Student: The target is a phasin protein from Alphaproteobacteria, with this sequence: MALIEDLADQLAADTMTAMREMGDDQLYMQVSKVLGASSQTLQEAFLTSIRIRQAEVRARQFLEQTIAAARSGAAPPEAPRPAEDGH

The starting design is this minibinder: SIVRRIVRRAHEIFAEADPDAEVSEEEIAADEAAVERSLAKGGDDDDLIDQVWFHAGDAHDSVFDRLGLEGLARIRQRFRAEAREILEEHRRQ

Backbone model:
């Protein structure tokens, strides 16, 4: 596991938390710009981690809604991102 | 639209490194819409370019495995340069 990937992932996790708390879904782009001034490789690692974490958030939201629908007898929600082909 | 053109270009660049790529018109339209939503809160050309790269990359997970971080950064810089040219040409017309 490379130091670059570990640092980028830690920063991405903190950025995701801050975005959620602040309600600012653009913060990761500002952080990305700062990284790009120093290291394009670190910047790309950061953006990759953000993308994966956002996908997890979407999947978790779908799961929670599906469970809630099952408990209430409502129709389950449609899967997010059909173009992602469910991978 | 100019955003859609840039979205397509990002997918074309990813597809050069991803021979199994399958990109639908629906996916391109979804990426365009996501970028436009991000820009509705304000942003410059670099913000547009970065948003396009970010959303288009969702479809190309295998490119990371093929190229690694250095390769990804390299094709991203190529994309950024091409996207800037597209935007400049659009404004001159």
């Amino acid at each position: 596991m490379a130091l670059i990937e570990d640092l980028a992932d830690q920063l991405a996790a903190d950025t995701m938390t801050a975005m959620r708390e602040m309600g600012d879904d653009q913060l990761y782009m500002q952080v990305s710009k700062v990284l790009g001034a120093s290291s394009q490789t670190l910047q790309e690692a950061f953006l990759t981690s953000i993308r994966i974490r956002q996908a997890e958030v979407r999947a978790r939201q779908f799961l929670e809604q599906t469970i809630a629908a099952a408990r209430s007898g409502a129709a389950p929600p449609e899967a997010p991102r059909p173009a992602e082909d469910g991978h | 639209s100019i955003v859609r053109r840039i979205v397509r270009r990002a997918h074309e660049i990813f597809a050069e490194a991803d021979p199994d790529a399958e990109v639908s018109e629906e996916e391109i339209a979804a990426d365009e819409a996501a970028v436009e939503r991000s820009l509705a809160k304000g942003g410059d050309d670099d913000d547009l370019i970065d948003q396009v790269w970010f959303h288009a990359g969702d479809a190309h997970d295998s490119v990371f495995d093929r190229l690694g971080l250095e390769g990804l950064a390299r094709i991203r810089q190529r994309f950024r340069a091409e996207a800037r040219e597209i935007l400049e040409e659009h404004r001159r017309q």

Tutor: Every structure and binding effect here is a model's prediction, not a measurement.

Student: What happens with Glu27Met and Asp50Tyr together?

Tutor: The pair is predicted to be deleterious, so the starting design stays. The swaps trade acids in the binder's second and third helices for greasier side chains. Neither the start nor this mutant docks convincingly, so contacts cannot explain the result.

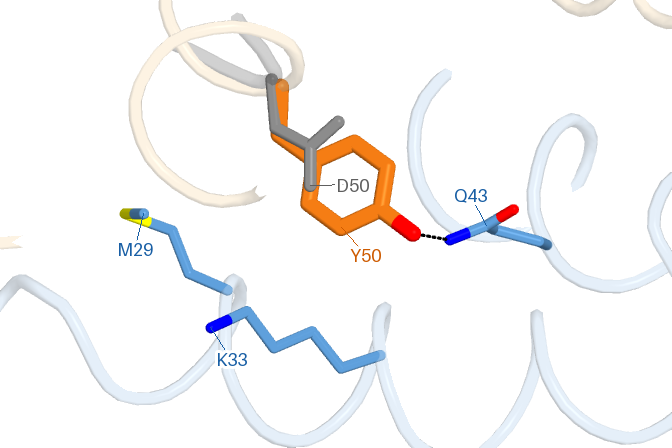
Asp50Tyr near target Met29, Lys33 and Gln43, with the old side chain gray, the new one orange and target residues blue. These views use one predicted model apiece and draw its polar contacts as dashes; the discussion ignores those that don't recur across predictions.

Student: And Leu69Ala, in the fifth helix?

Tutor: That swap is predicted to be beneficial, and the mutant becomes the best design so far. Where the model was unsure of the binder's placement, Ala69 now nestles against target Thr41 and Ala45. A lone methyl group may let the helices approach more closely than leucine allows.

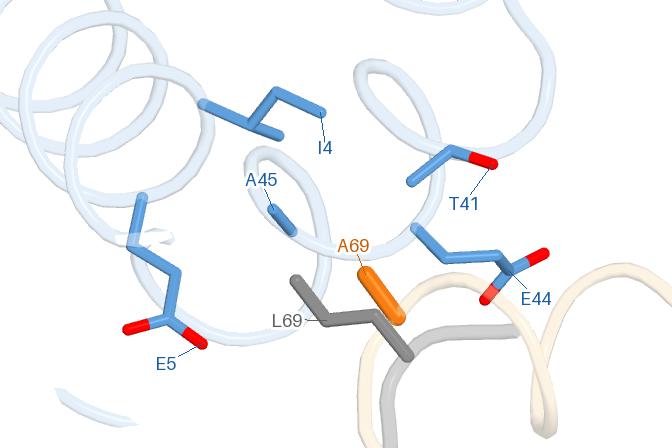
Leu69Ala with target Thr41, Glu44 and Ala45.

Student: What about Trp53Glu, in the third helix?

Tutor: It is predicted to be strongly deleterious. Binder Trp53 hydrogen-bonds to target Glu44 and, through a backbone bond, to target Arg51. With glutamate there is no reliable docking. It probably hurts to lose the broad ring and its hydrogen-bond donor while bringing a negative charge near the target's acid.

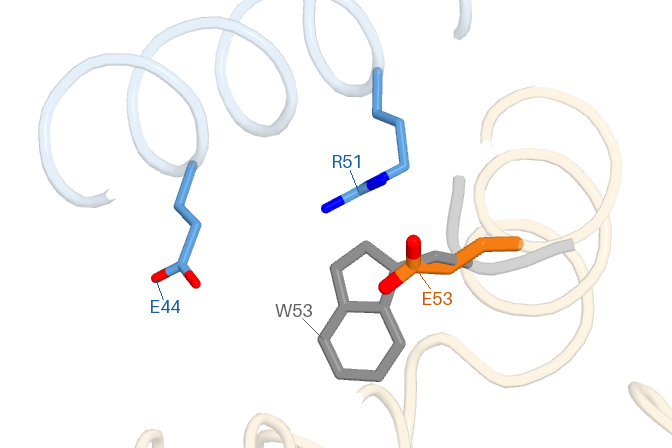
Trp53Glu with target Glu44 and Arg51.

Student: How do Phe54Val and Leu72Ala fare together?

Tutor: This mutant is predicted to be deleterious. Binder Phe54, in the third helix, lies against target Tyr28, Met29, Leu47, Ile50 and Arg51, but valine reaches only Tyr28 and Met29. In the fifth helix, Ala72 still meets target Glu44, as leucine does. Nearby contacts rearrange, and binder Trp53 loses its backbone bond to target Arg51. An underfilled hydrophobic patch is plausible, though either swap could contribute.

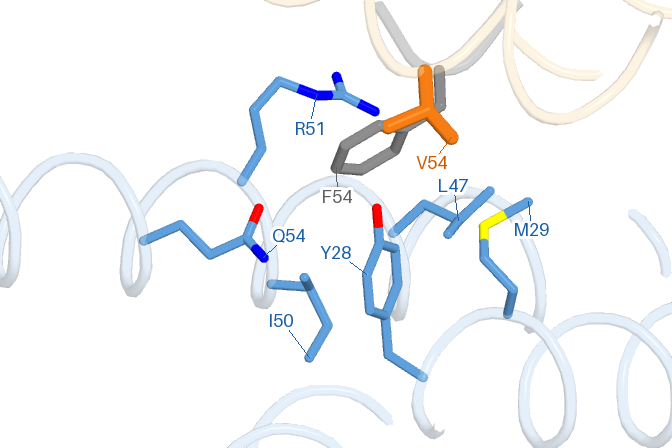
Phe54Val with target Tyr28, Met29, Leu47, Ile50 and Arg51.

Student: What does Glu70Gln do?

Tutor: Its predicted effect is neutral, and we keep Glu70. This fifth-helix residue rests against target Thr41, which glutamine only grazes. Neither the charge nor the closer contact seems essential.

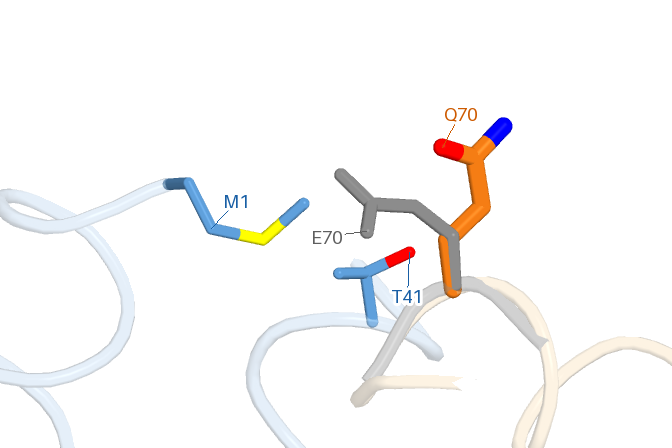
Glu70Gln with target Met1 and Thr41.

Student: And Ala73Gln, a turn along that helix?

Tutor: The prediction is deleterious. Binder Ala73 sits against target Gln40, and with glutamine the model cannot place the binder with confidence. There may be too little room for a longer side chain.

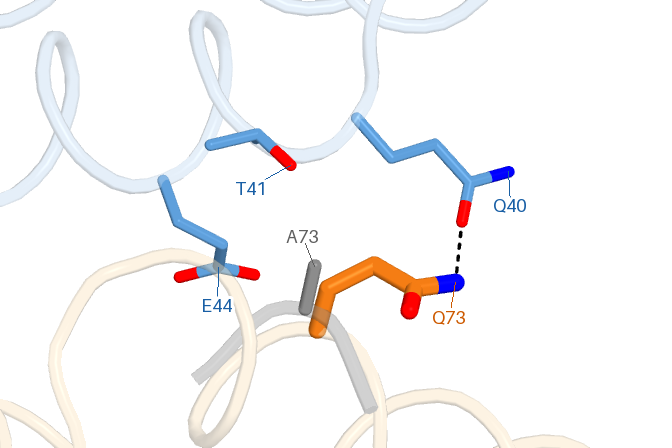
Ala73Gln with target Gln40, Thr41 and Glu44.

Student: What comes of Ser38Ala with Gln51His?

Tutor: Together they are predicted to be beneficial, giving a new best design so far. Binder position 38, in the second helix, only brushes target Gln26 either way. In the third helix, binder Gln51 hydrogen-bonds to target Gln26, whereas histidine leans on target Met29. A ring against methionine may be worth more than that bond, and alanine generally stabilizes helices, but the credit cannot be divided.

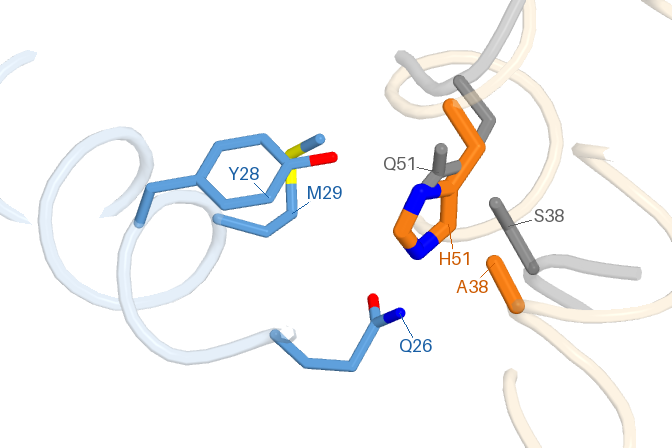
Gln51His and Ser38Ala with target Gln26, Tyr28 and Met29.

Student: How about Phe54Tyr?

Tutor: The added hydroxyl is predicted to be deleterious. Tyrosine keeps phenylalanine's contacts with target Tyr28, Leu47, Ile50 and Arg51, and turns a simple contact with target Gln54 into a hydrogen bond. However, binder Phe64 loses touch with target Glu5. Perhaps accommodating the hydroxyl shifts the binder and costs more than the bond returns.

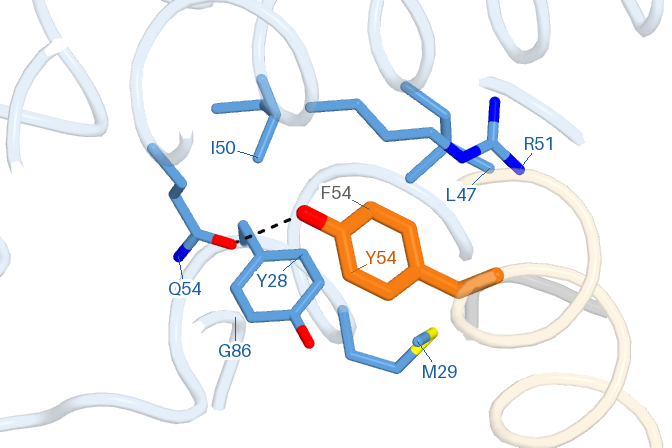
Phe54Tyr with target Tyr28, Leu47, Ile50, Arg51 and Gln54.

Student: And Phe54Glu combined with Glu70Arg?

Tutor: That combination is predicted to be severely deleterious. No dependable complex remains to show the contacts of binder Phe54, or of binder Glu70 with target Thr41. Putting a charge against target Leu47 and Ile50 is likely costly, although the charge reversal at binder position 70 may also matter.

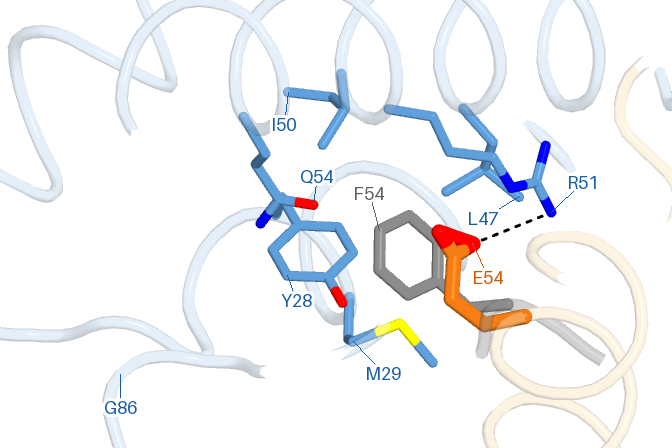
Phe54Glu with target Tyr28, Leu47, Ile50 and Arg51.

Student: What is the outcome for Asp58Ser, in the third helix?

Tutor: This one is predicted to be beneficial and is carried forward in the best design so far. Aspartate lies against target His87, while serine makes only glancing contact with target Arg51. That does not explain the gain. Possibly an uncharged residue is easier to accommodate at the interface's edge.

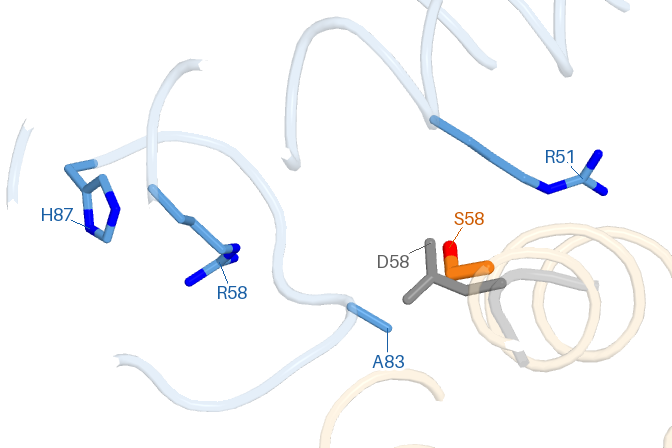
Asp58Ser with target Arg51, Ala83 and His87.

Student: Does Glu27Gln change anything?

Tutor: It is predicted to be neutral, so Glu27 stays. Both side chains merely skim Pro82, in a target loop, suggesting that the charge matters little here.

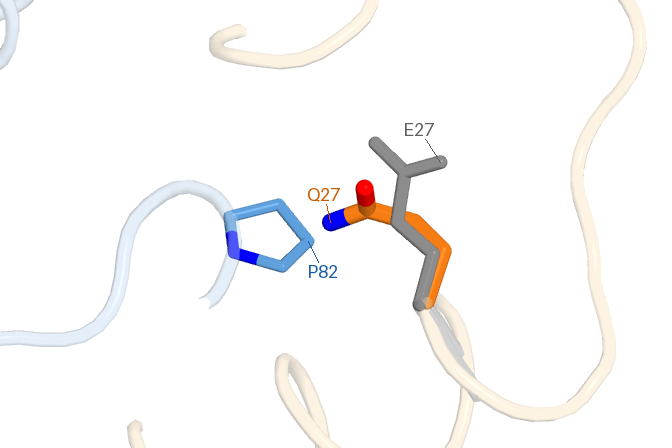
Glu27Gln with target Pro82.

Student: What about His51Ile plus His55Tyr, both in the third helix?

Tutor: A large deleterious effect is predicted. Isoleucine keeps only a faint version of histidine's contact with target Met29. Binder position 55 stays marginal, brushing target Tyr28 and Asp85 as histidine, and target Gln26 and Tyr28 as tyrosine. A branched side chain may fit Met29 less well than a flat ring, but these modest changes do not fully explain the drop or single out either swap.

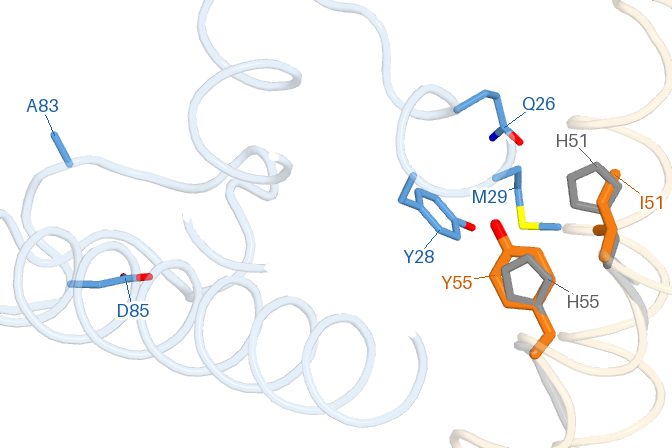
His51Ile and His55Tyr with target Gln26, Tyr28, Met29 and Asp85.

Student: And Leu72Val?

Tutor: Valine there is predicted to be deleterious. Like leucine, it contacts target Glu44. Binder Arg76 gains a hydrogen bond to target Gln43, while binder Phe64 parts from target Glu5. The shorter side chain may seat the fifth helix differently, and valine also suits helices less well.

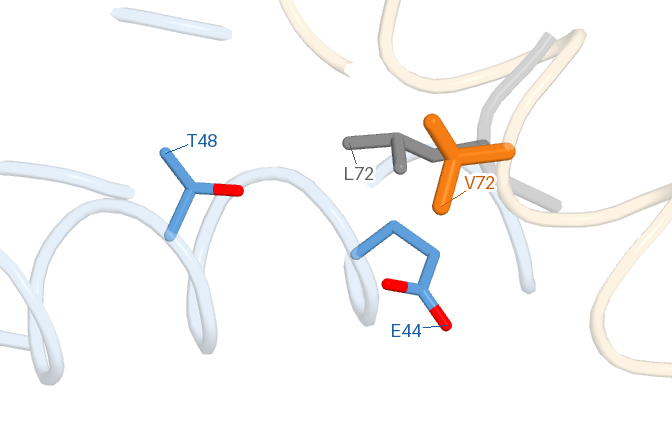
Leu72Val with target Glu44 and Thr48.

Student: How does Asp50Glu do?

Tutor: It too is predicted to be deleterious. Binder Asp50 lightly touches target Met29 and Lys33, while the longer glutamate presses against Met29. Binder Arg76 again bonds to target Gln43, but binder Glu70 leaves target Thr41. Extra bulk here may nudge the whole binder, so a closer local contact need not help.

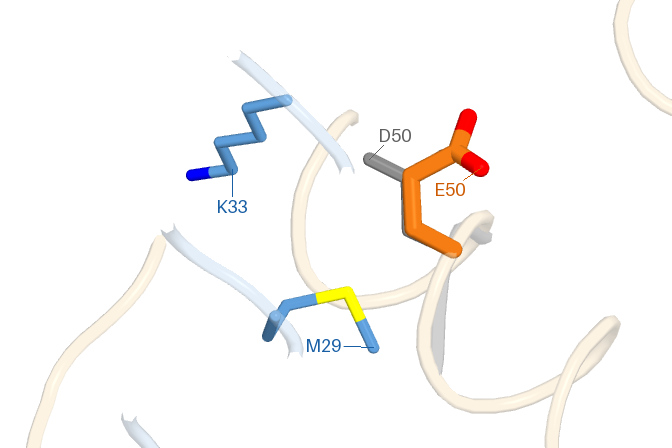
Asp50Glu with target Met29 and Lys33.

Student: What about Phe54Met?

Tutor: The model predicts a deleterious effect. Methionine retains the contacts with target Tyr28, Leu47, Ile50 and Arg51, including the backbone bond, but no longer reaches target Gln54. Alongside the other swaps here, this suggests the site prefers a full, nonpolar aromatic ring.

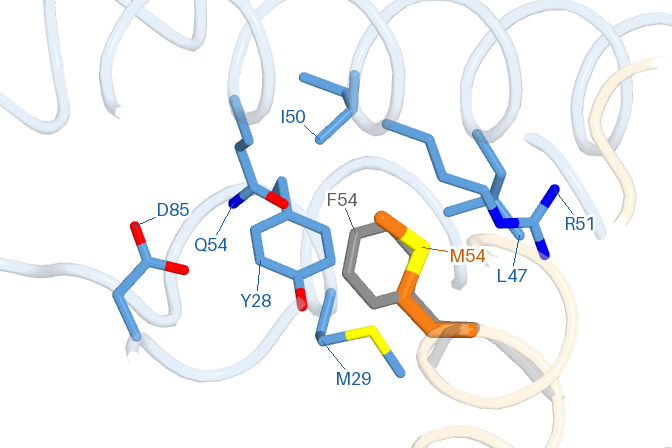
Phe54Met with target Tyr28, Leu47, Ile50, Arg51 and Gln54.

Student: And Ser58Thr?

Tutor: Neutral is the prediction, so Ser58 remains. Threonine lies more snugly against target Arg51 than serine does, without a clear gain. Either small, uncharged side chain seems acceptable.

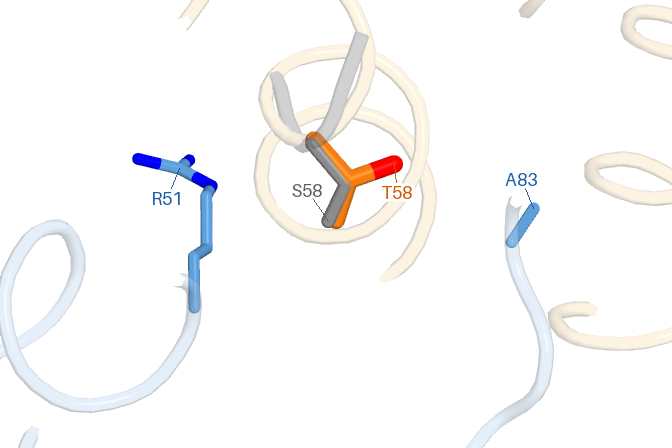
Ser58Thr with target Arg51 and Ala83.

Student: Which design comes out best overall?

Tutor: The one carrying Ser38Ala, Gln51His, Asp58Ser and Leu69Ala. It is predicted to be far better than the start, with a confidently modelled interface.

Its sequence is: SIVRRIVRRAHEIFAEADPDAEVSEEEIAADEAAVERALAKGGDDDDLIDHVWFHAGSAHDSVFDRLGAEGLARIRQRFRAEAREILEEHRRQ

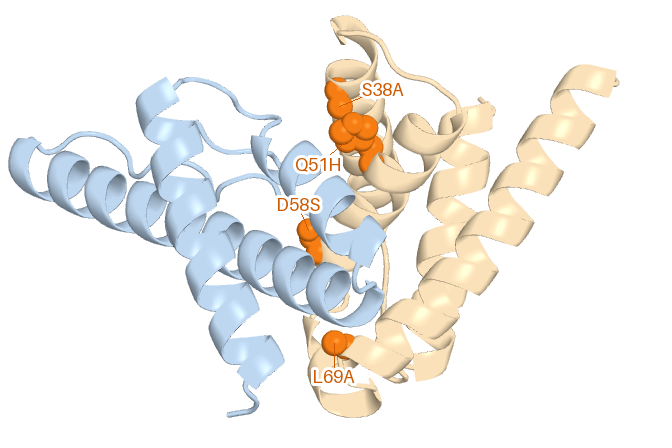
The final complex, with the target pale blue, the binder pale orange and side chains that differ from the start as orange spheres.

Student: What does this target want from a binder?

Tutor: The predictions favor an aromatic core on the binder's third helix: Phe54 against target Tyr28, Leu47, Ile50, Arg51 and Gln54, and Trp53 hydrogen-bonding to target Glu44 and Arg51. Binder His51 covers target Met29, although its individual benefit is uncertain.

On the fifth helix, they favor small side chains, with Ala69 facing target Thr41 and Ala45, and Ala73 facing target Gln40. Binder Leu72 is preferred to valine against target Glu44, and binder Phe64, on the fourth helix, extends the interface to target Glu5, Ala45 and Thr48.

Polar contacts complete the model, though no swap probes them directly. Binder Lys41, Asp47 and Arg76 form salt bridges with target Asp25, Lys33 and Glu44, respectively, and binder Gln77 hydrogen-bonds to target Gln40.

Elsewhere on the binder, the predictions favor a small, uncharged residue at 58 and tolerate glutamine at 27 or 70. They argue against acids in the aromatic core, smaller or more polar replacements for Phe54, and extra bulk at 50, 69 or 73.